# Minibinder design against a Flavobacteriaceae lipocalin-like protein

This site on a lipocalin-like domain-containing protein from Flavobacteriaceae mixes hydrophobic side chains, mostly on β-strands, with many acidic ones. A binder must cover the nonpolar surface without stranding a carboxylate away from both water and a polar partner.

Target sequence: MKKVSTLLFASTITLFLLSACSSDDNAPAPQPEPVNHLLGKWKLNTMSIKSYEDGELVGENNDLPVASQITWEYEFKADLSVEYYMAIPAAEFEEKGKGTYSTSGNSITITIDGEPGVFEISKNDADNLHLKMTEEEESGGVIYKEEMEQKFIRK

The starting binder, a helical minibinder of 64 residues: RKPRRRKAFSLFIKLFQWILQGLEDIEEFEEVIEELEEEPPSRFSFFWRFLRRIYNKIKERRKK

Structure prediction before any mutation:
């Protein structure tokens, strides 16, 4: 009775168990490796601002060319940190910092200096990120709604 | 009397437009800043903090 043959059979069984763990071919769903378009560097390109009273558009500035005067950049990182950079050369103003973000469905919350900004992700693909902030209030029987949308392009 | 909230948003938009016009005539917007300091926009407070820092930076540099 040889020890070597018995040890080889035990090792073979172990190898088969490792092989069985590679049954990912039967994985049902979705891989998720989601194409997480959010991650990476973004530069503000344009902004749109709209105002409504009782659902009627009463003020509108579409696709303001803000990039000619304002640099506003985000970098969203996989660890849920976000870095921002903002500069307004005409004002000799420059600021950068770091915050956190979280997402839920089509919503993103960006927190900088303990101040949260809650945005709807109205578009996000390989080259575009649109963040929309909406405020609604009823006063004097009128429903006021204000929308501001920052339209970023991938840097 | 006008709703404070609607007025604050309108003033906030004027600040953005002032930035887009190249930040000229800072005195025109001092009243706007003062009113927003007293009652900042609620959800747009995220942006108000940056606009206020920009204004304060310009005022500081103007004394040079």
């Amino acid at each position: 009775m040889k020890k070597v043959s018995t040890l080889l059979f035990a090792s073979t069984i172990t190898l088969f168990l490792l092989s069985a763990c590679s049954s990912d071919d039967n994985a049902p769903a979705p891989q998720p490796e989601p194409v997480n378009h959010l991650l990476g560097k973004w530069k503000l390109n344009t902004m749109s601002i709209k105002s409504y009273e009782d659902g009627e558009l009463v003020g509108e500035n579409n696709d303001l060319p803000v990039a000619s005067q304002i640099t506003w950049e985000y970098e969203f990182k996989a660890d849920l940190s976000v870095e921002y950079y903002m500069a307004i050369p005409a004002a000799e103003f420059e600021e950068k910092g770091k915050g956190t973000y979280s997402t839920s469905g089509n919503s993103i919350t960006i927190t900088i200096d303990g101040e949260p900004g809650v945005f709807e992700i109205s578009k996000n693909d390989a080259d575009n990120l649109h963040l929309k902030m909406t405020e609604e209030e009823e006063s004097g029987g009128v429903i006021y709604k204000e929308e501001m949308e920052q339209k970023f392009i991938r840097k | 009397r006008k709703p404070r909230r609607r007025k604050a948003f309108s003033l906030f938009i004027k600040l953005f437009q002032w930035i887009l016009q190249g930040l000229e005539d800072i005195e025109e917007f001092e009243e706007v800043i003062e009113e927003l300091e007293e009652e900042p926009p609620s959800r747009f407070s995220f942006f108000w903090r940056f606009l206020r820092r920009i204004y304060n930076k310009i005022k500081e540099r103007r004394k040079k």

All structures here are computed, and each effect on binding is a judgement drawn from the modelled interface, not a measurement. Each design mutates the template, meaning the best binder so far. Mutated positions are the binder's, and the residues they touch are the target's.

Design 1. The mutations are Q to M at position 17, G to N at 22 and L to M at 23. Q17 in helix 1 grazes the target's N61, while in the next loop G22 brushes Q69 and A90, and L23 rests on A90 and A91. With these mutations, predicted binding appears unaffected. M17 meets I49 and N61, N22 has no steady partner and M23 moves to I88, apparently an even trade. The template stays.

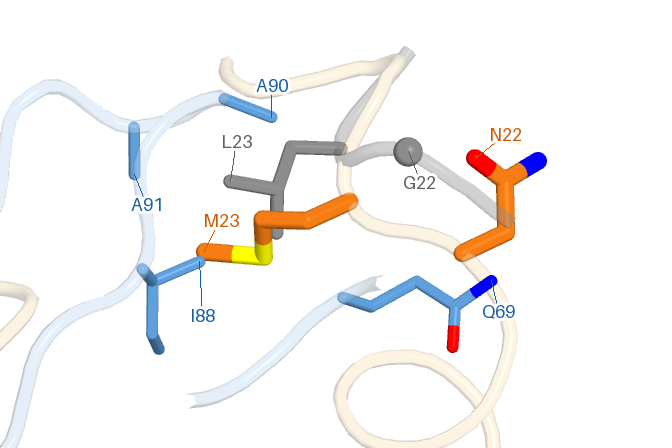
Positions 22 (G to N) and 23 (L to M) near target Q69, I88, A90 and A91, with old side chains gray, new ones orange and target residues blue. Each close-up shows one of several predicted models, with close polar atoms joined by dashes; the text counts only contacts that most of the models share.

Design 2. In helix 3, K goes to H at position 57 and R to K at 61. K57 lies against target F93, and R61 forms a salt bridge with E92. The variant is predicted to bind about as well and is not kept. H57 adds hydrogen bonds to the backbone of A91 and E92, to no evident benefit, and K61 preserves the salt bridge.

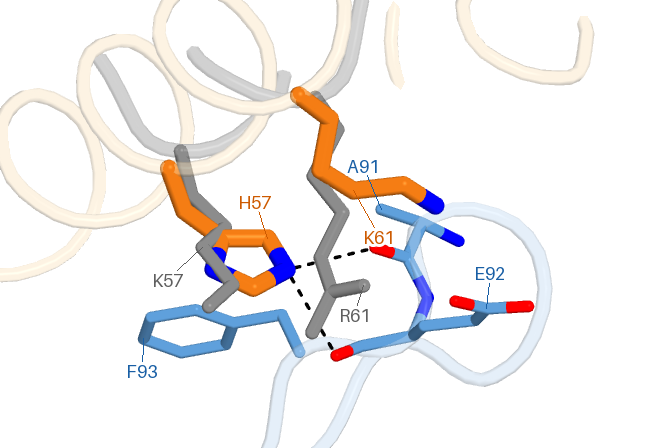
K to H at 57 and R to K at 61, beside target A91, E92 and F93.

Design 3. Helix 1 takes K to R at position 2, which has no steady contact, and F to H at 9, which packs against target E146. Modelled with the target, the variant is seemingly a stronger binder and becomes the template. R2 remains free, while H9 hydrogen-bonds to E146. A polar ring probably suits a carboxylate better than a phenyl ring does, though neither mutation is tested alone.

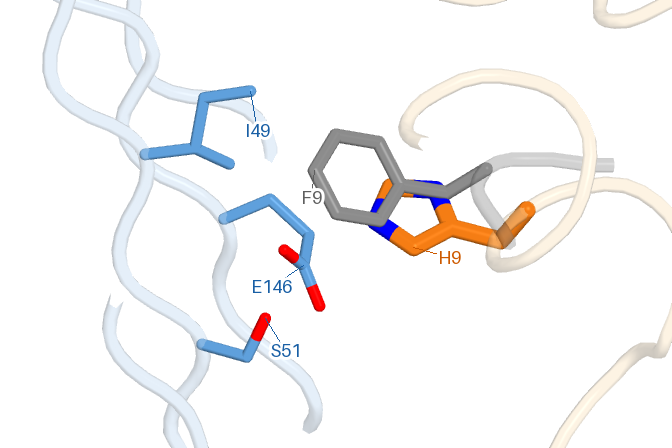
F to H at 9, with target I49, S51 and E146.

Design 4. Helix 1 is changed by R to N at position 5 and I to W at 19, which touch target Y144 and I88 respectively. What follows for predicted binding is impairment. N5 loses its contact, W19 reaches I70, W72 and M86, and binder L20 loses a backbone hydrogen bond to A67. The bulky indole may displace the helix.

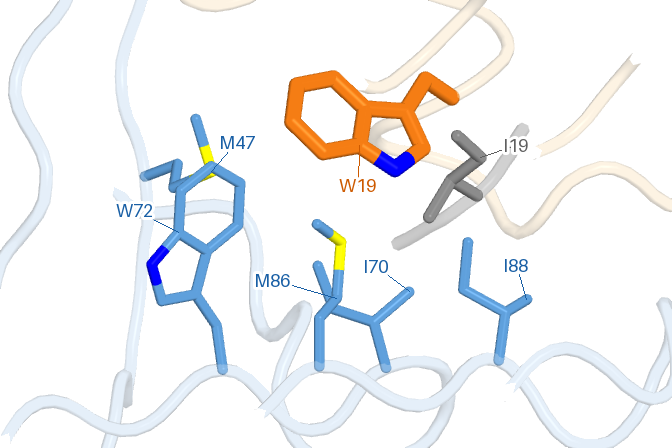
I to W at 19, among target M47, I70, W72, M86 and I88.

Design 5. Helix 3 takes R to M at position 53 and I to V at 58. R53 packs on target F93 and pairs with E95, and I58 covers A91. Predicted recognition is poorer than in the template. M53 keeps the packing but cannot form the salt bridge, and the shorter V58 hardly reaches A91. Either loss could matter.

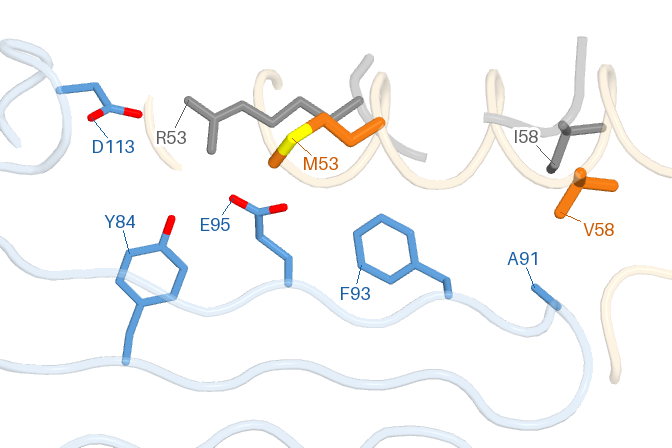
R to M at 53 and I to V at 58, with target Y84, A91, F93, E95 and D113.

Design 6. The mutations are R to K at loop position 43 and F to I at 47 in helix 3. R43 forms salt bridges with target E135 and E137, and F47 nestles among W72, F119, M133, M148 and Q150. In their presence, modelled binding appears diminished. The pose shifts, K43 loses both bridges, and I47 no longer reaches F119 or Q150. The branched isoleucine may fit this hollow poorly.

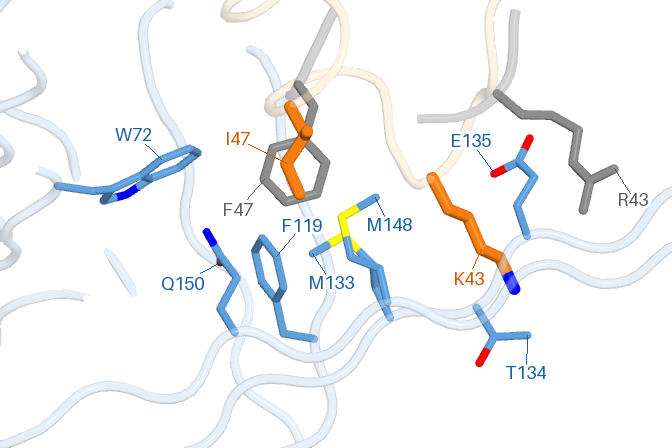
R to K at 43 and F to I at 47, with target residues including W72, F119, E135 and M148.

Design 7. L goes to I at position 20 in helix 1, and F to H at 50 in helix 3. L20 touches target M47 and L64 and bonds to the A67 backbone, while F50 sits against W72, Y84, M86 and I112. The variant is predicted to bind far worse. I20 slides toward P65 and V66, and H50 keeps only Y84 and M86. A polar ring in so hydrophobic a pocket is a plausible cause.

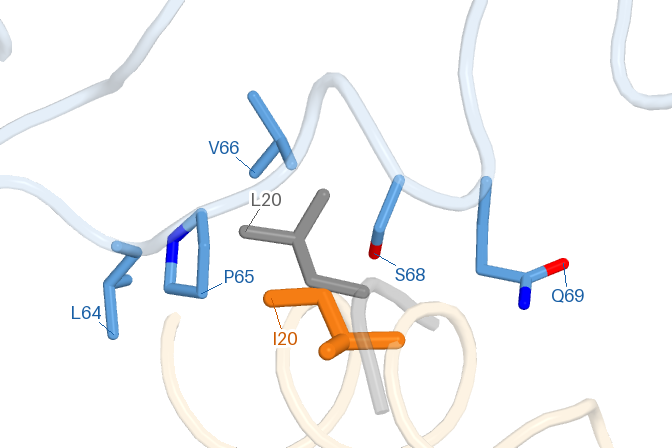
L to I at 20 near target L64, P65 and V66, with the old binder laid onto the new pose.

Design 8. This design has Q to E at position 21, which skims target A67, and R to K at 43, the partner of E135 and E137. In the modelled complex it is seemingly a weaker binder. E21 makes no steady contact, and K43 bonds to the T134 backbone but forms neither salt bridge. Lysine may be unable to span two carboxylates as arginine does.

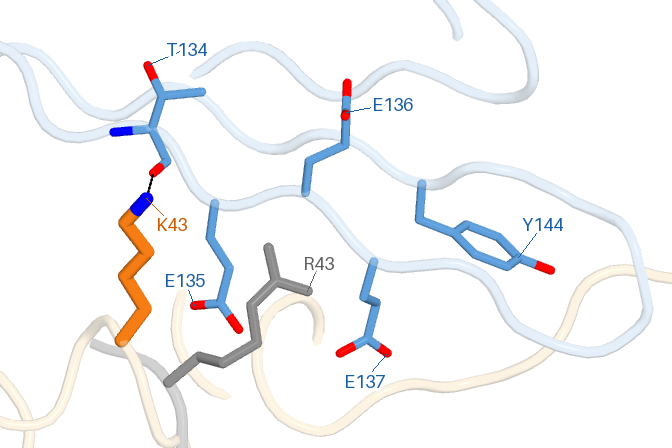
R to K at 43, with target T134 to E137 and Y144.

Design 9. Helix 1 is changed by F to H at position 16, which packs on target M148, and Q to S at 17, which lightly touches N61 and L64. The computed result is impaired binding. H16 lies against the target's M47 and M148, and S17 only brushes L64. Methionines probably offer little in return for stripping water from a histidine.

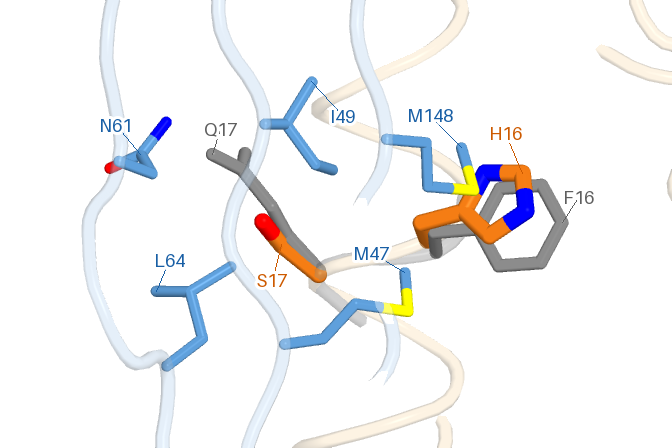
F to H at 16 and Q to S at 17, with target M47, I49, N61, L64 and M148.

Design 10. The mutations are I to A at position 13, R to K at 43 and F to E at 44. I13 rests on target I49, R43 pairs with E135 and E137, and F44 covers M133, E135, E146 and M148. Predicted recognition is far poorer than in the template. A13 makes only glancing contacts, and neither loop residue holds the target. The nearby glutamates likely repel E44.

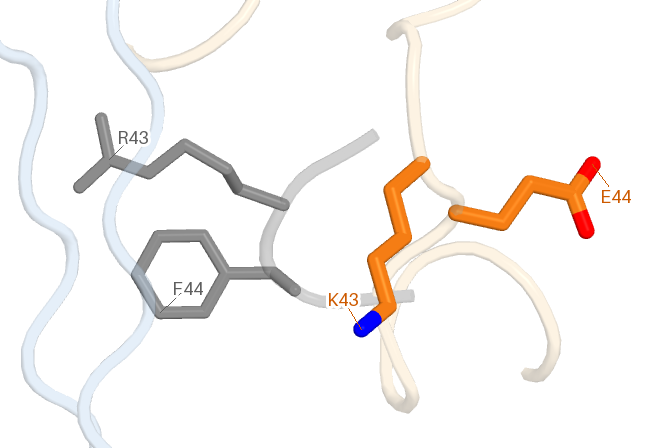
R to K at 43 and F to E at 44, with the old binder laid onto the new pose and no target residue near enough to draw.

Design 11. R goes to E at position 43, beside target E135 and E137, and F to N at 50, in the pocket by W72. With these mutations, predicted binding appears greatly diminished. No reliable complex emerges, so new contacts cannot be assigned. Charge repulsion and an underfilled pocket are both plausible reasons.

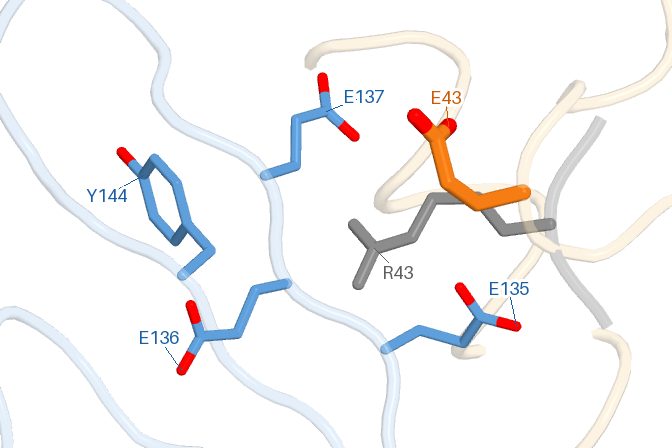
R to E at 43 near target E135, E136, E137 and Y144, with the variant laid onto the earlier pose.

Design 12. The mutations are Q to W at position 21, which grazes target A67, and S to N at loop position 45, which hydrogen-bonds to E115. The variant is expected to bind worse. W21 only skims Q69, so its large ring adds little packing. N45 loses the hydrogen bond and may fit the loop less well.

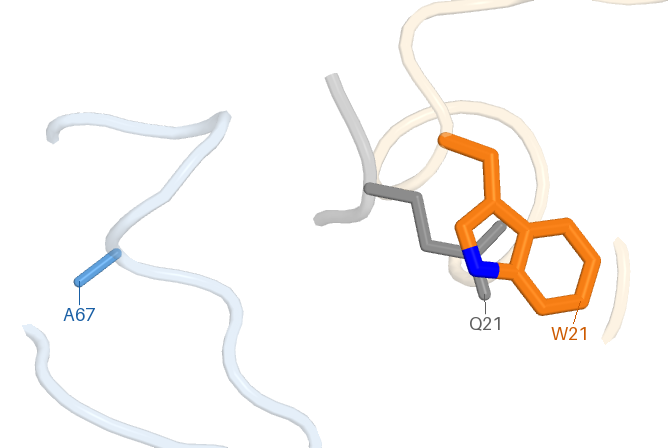
Q to W at 21, near target A67.

Design 13. Here G goes to D at position 22, S to R at 45 and R to N at 61. G22 lightly touches the target around Q69, S45 bonds to E115, and R61 pairs with E92. As modelled, the variant is seemingly a weaker binder. D22 bonds to Q69 and R45 forms a salt bridge with E115, but N61 gives up the bridge to E92. That loss, or strain in the loops, may outweigh the gains.

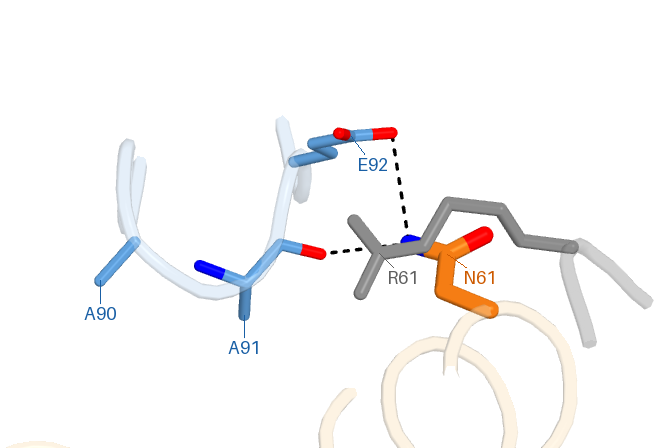
R to N at 61, with target A90, A91 and E92.

Design 14. The loop before helix 3 is changed by R to S at position 43, which pairs with target E135 and E137, and F to W at 44, which covers M133, E135, E146 and M148. Predicted binding suffers. W44 packs on the same residues, whereas S43 forms no salt bridges, making the lost charge the likelier explanation.

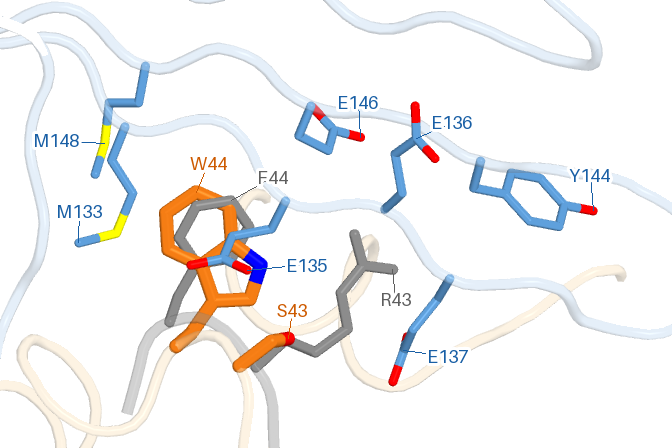
R to S at 43 and F to W at 44, with target residues including M133, E135, E137 and M148.

Design 15. The mutations are R to K at position 43, F to K at 46 and R to K at 49. The arginines pair with target glutamates, R49 with E115, and F46 sits among I110, I112, P116, G117 and F119. Predicted recognition is far poorer than in the template, and the binder cannot be placed with confidence. Putting a charge into the nonpolar pocket of F46 is probably costly.

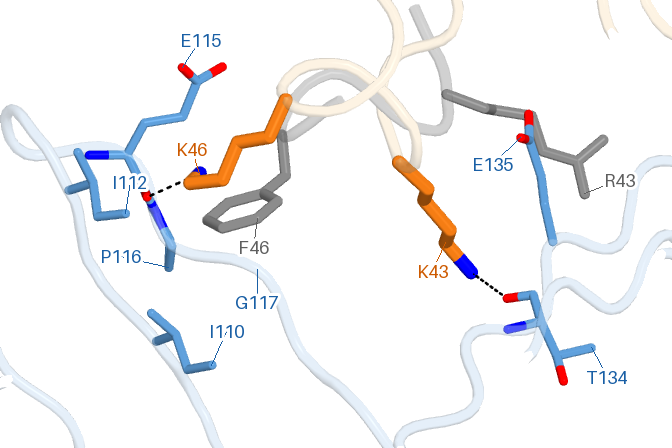
R to K at 43 and F to K at 46, with target residues including I110, I112, P116 and E135.

Design 16. I goes to V at position 13, which packs on target I49, and S to I at loop position 42, which has no steady contact. In their presence, predicted binding appears enhanced, and this becomes the template. V13 still meets I49 and I42 remains free, so the contacts do not explain the gain.

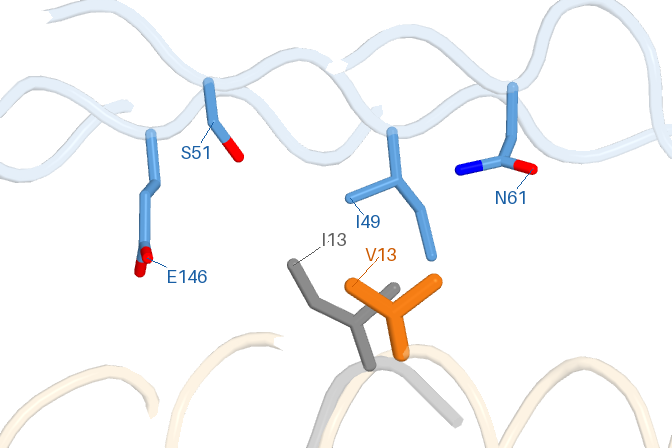
I to V at 13, with target I49, S51, N61 and E146.

Design 17. The mutations are S to G at position 45, K to H at 57 and R to K at 61, whose old side chains touch target E115, E92 with F93, and E92 respectively. The variant is predicted to bind better and becomes the template. G45 gives up the hydrogen bond, H57 bonds to the backbone of A91 and E92, and K61 keeps the salt bridge. The last two mutations made no net difference in design 2, which points to glycine easing the loop, although the template has since changed.

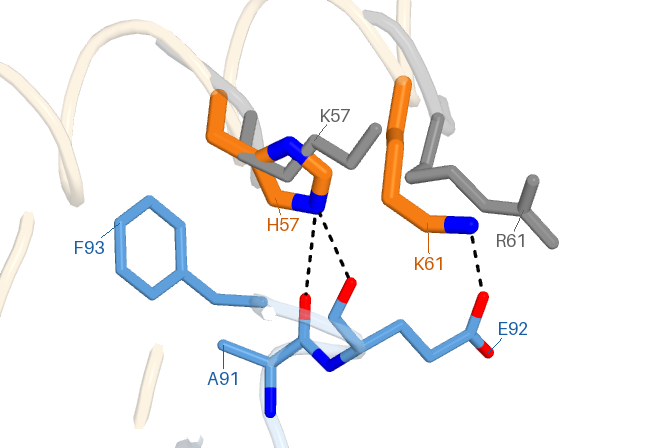
K to H at 57 and R to K at 61, against target A91, E92 and F93.

Design 18. R goes to S at position 1, which has no steady contact, and F to M at 47, which packs among target M47, W72, F119, M133, M148 and Q150. Modelled in complex, the variant is seemingly a stronger binder and is kept. S1 stays free. The binder's new M47 lies against M133, E135, E146 and M148 and bonds through its backbone to E135, while binder I42 now engages E136 and E137. Flexible methionine may let the loop settle differently.

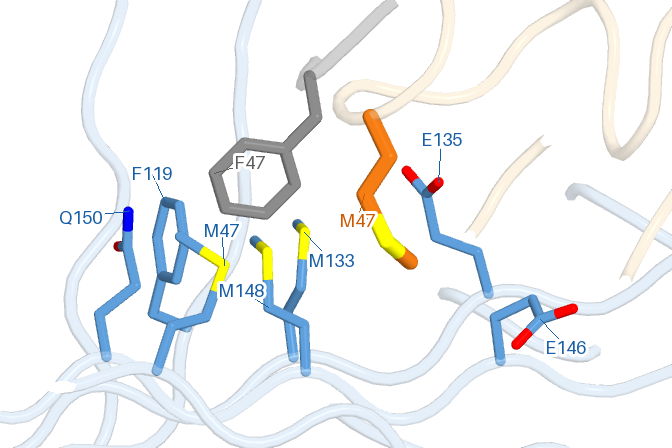
F to M at binder position 47, with target residues including M133, E135, E146 and M148.

Design 18 is the best overall, carrying the mutations of designs 3, 16, 17 and 18. Its modelled interface is confident, and it is predicted to bind far better than the starting binder.

Final sequence: SRPRRRKAHSLFVKLFQWILQGLEDIEEFEEVIEELEEEPPIRFGFMWRFLRRIYNHIKEKRKK

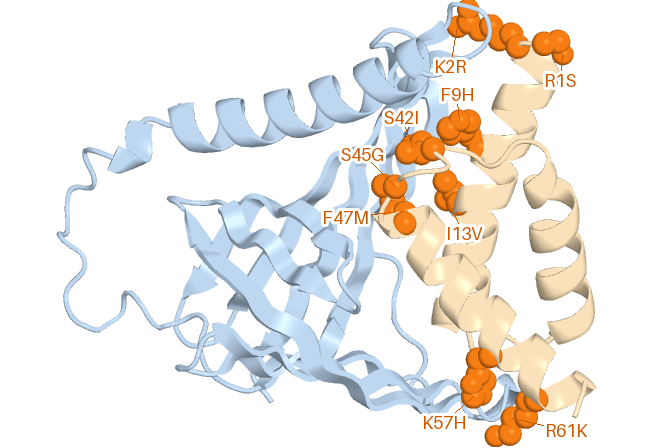
The whole final complex, with the target pale blue, the binder pale orange and side chains that differ from the start as orange spheres.

The predictions favor a hydrophobic center with basic and polar residues around it, though mutations made in groups leave individual credit uncertain. On the binder, the center comprises F46 against target F119 and M133, F50 against W72 and M86, and methionine at 47 against M148. V13, F16, L20, I54 and I58 extend the nonpolar cover.

Toward the target's acidic residues, the models favor histidine at binder position 9 for E137 and E146, arginine at 49 for E115 and at 53 for E95 and D113, and a basic residue at 61 by E92. Arginines at 2, 5 and 6 add salt bridges to E53 and E137. The loop does well with I42 and G45. Every design that replaces R43 is predicted to bind worse, although neither R43 nor F44 is among the final contacts.

The predictions argue against polar or charged side chains at 16, 46 and 50, acidic ones at 43 and 44, and tryptophan at 19 or 21.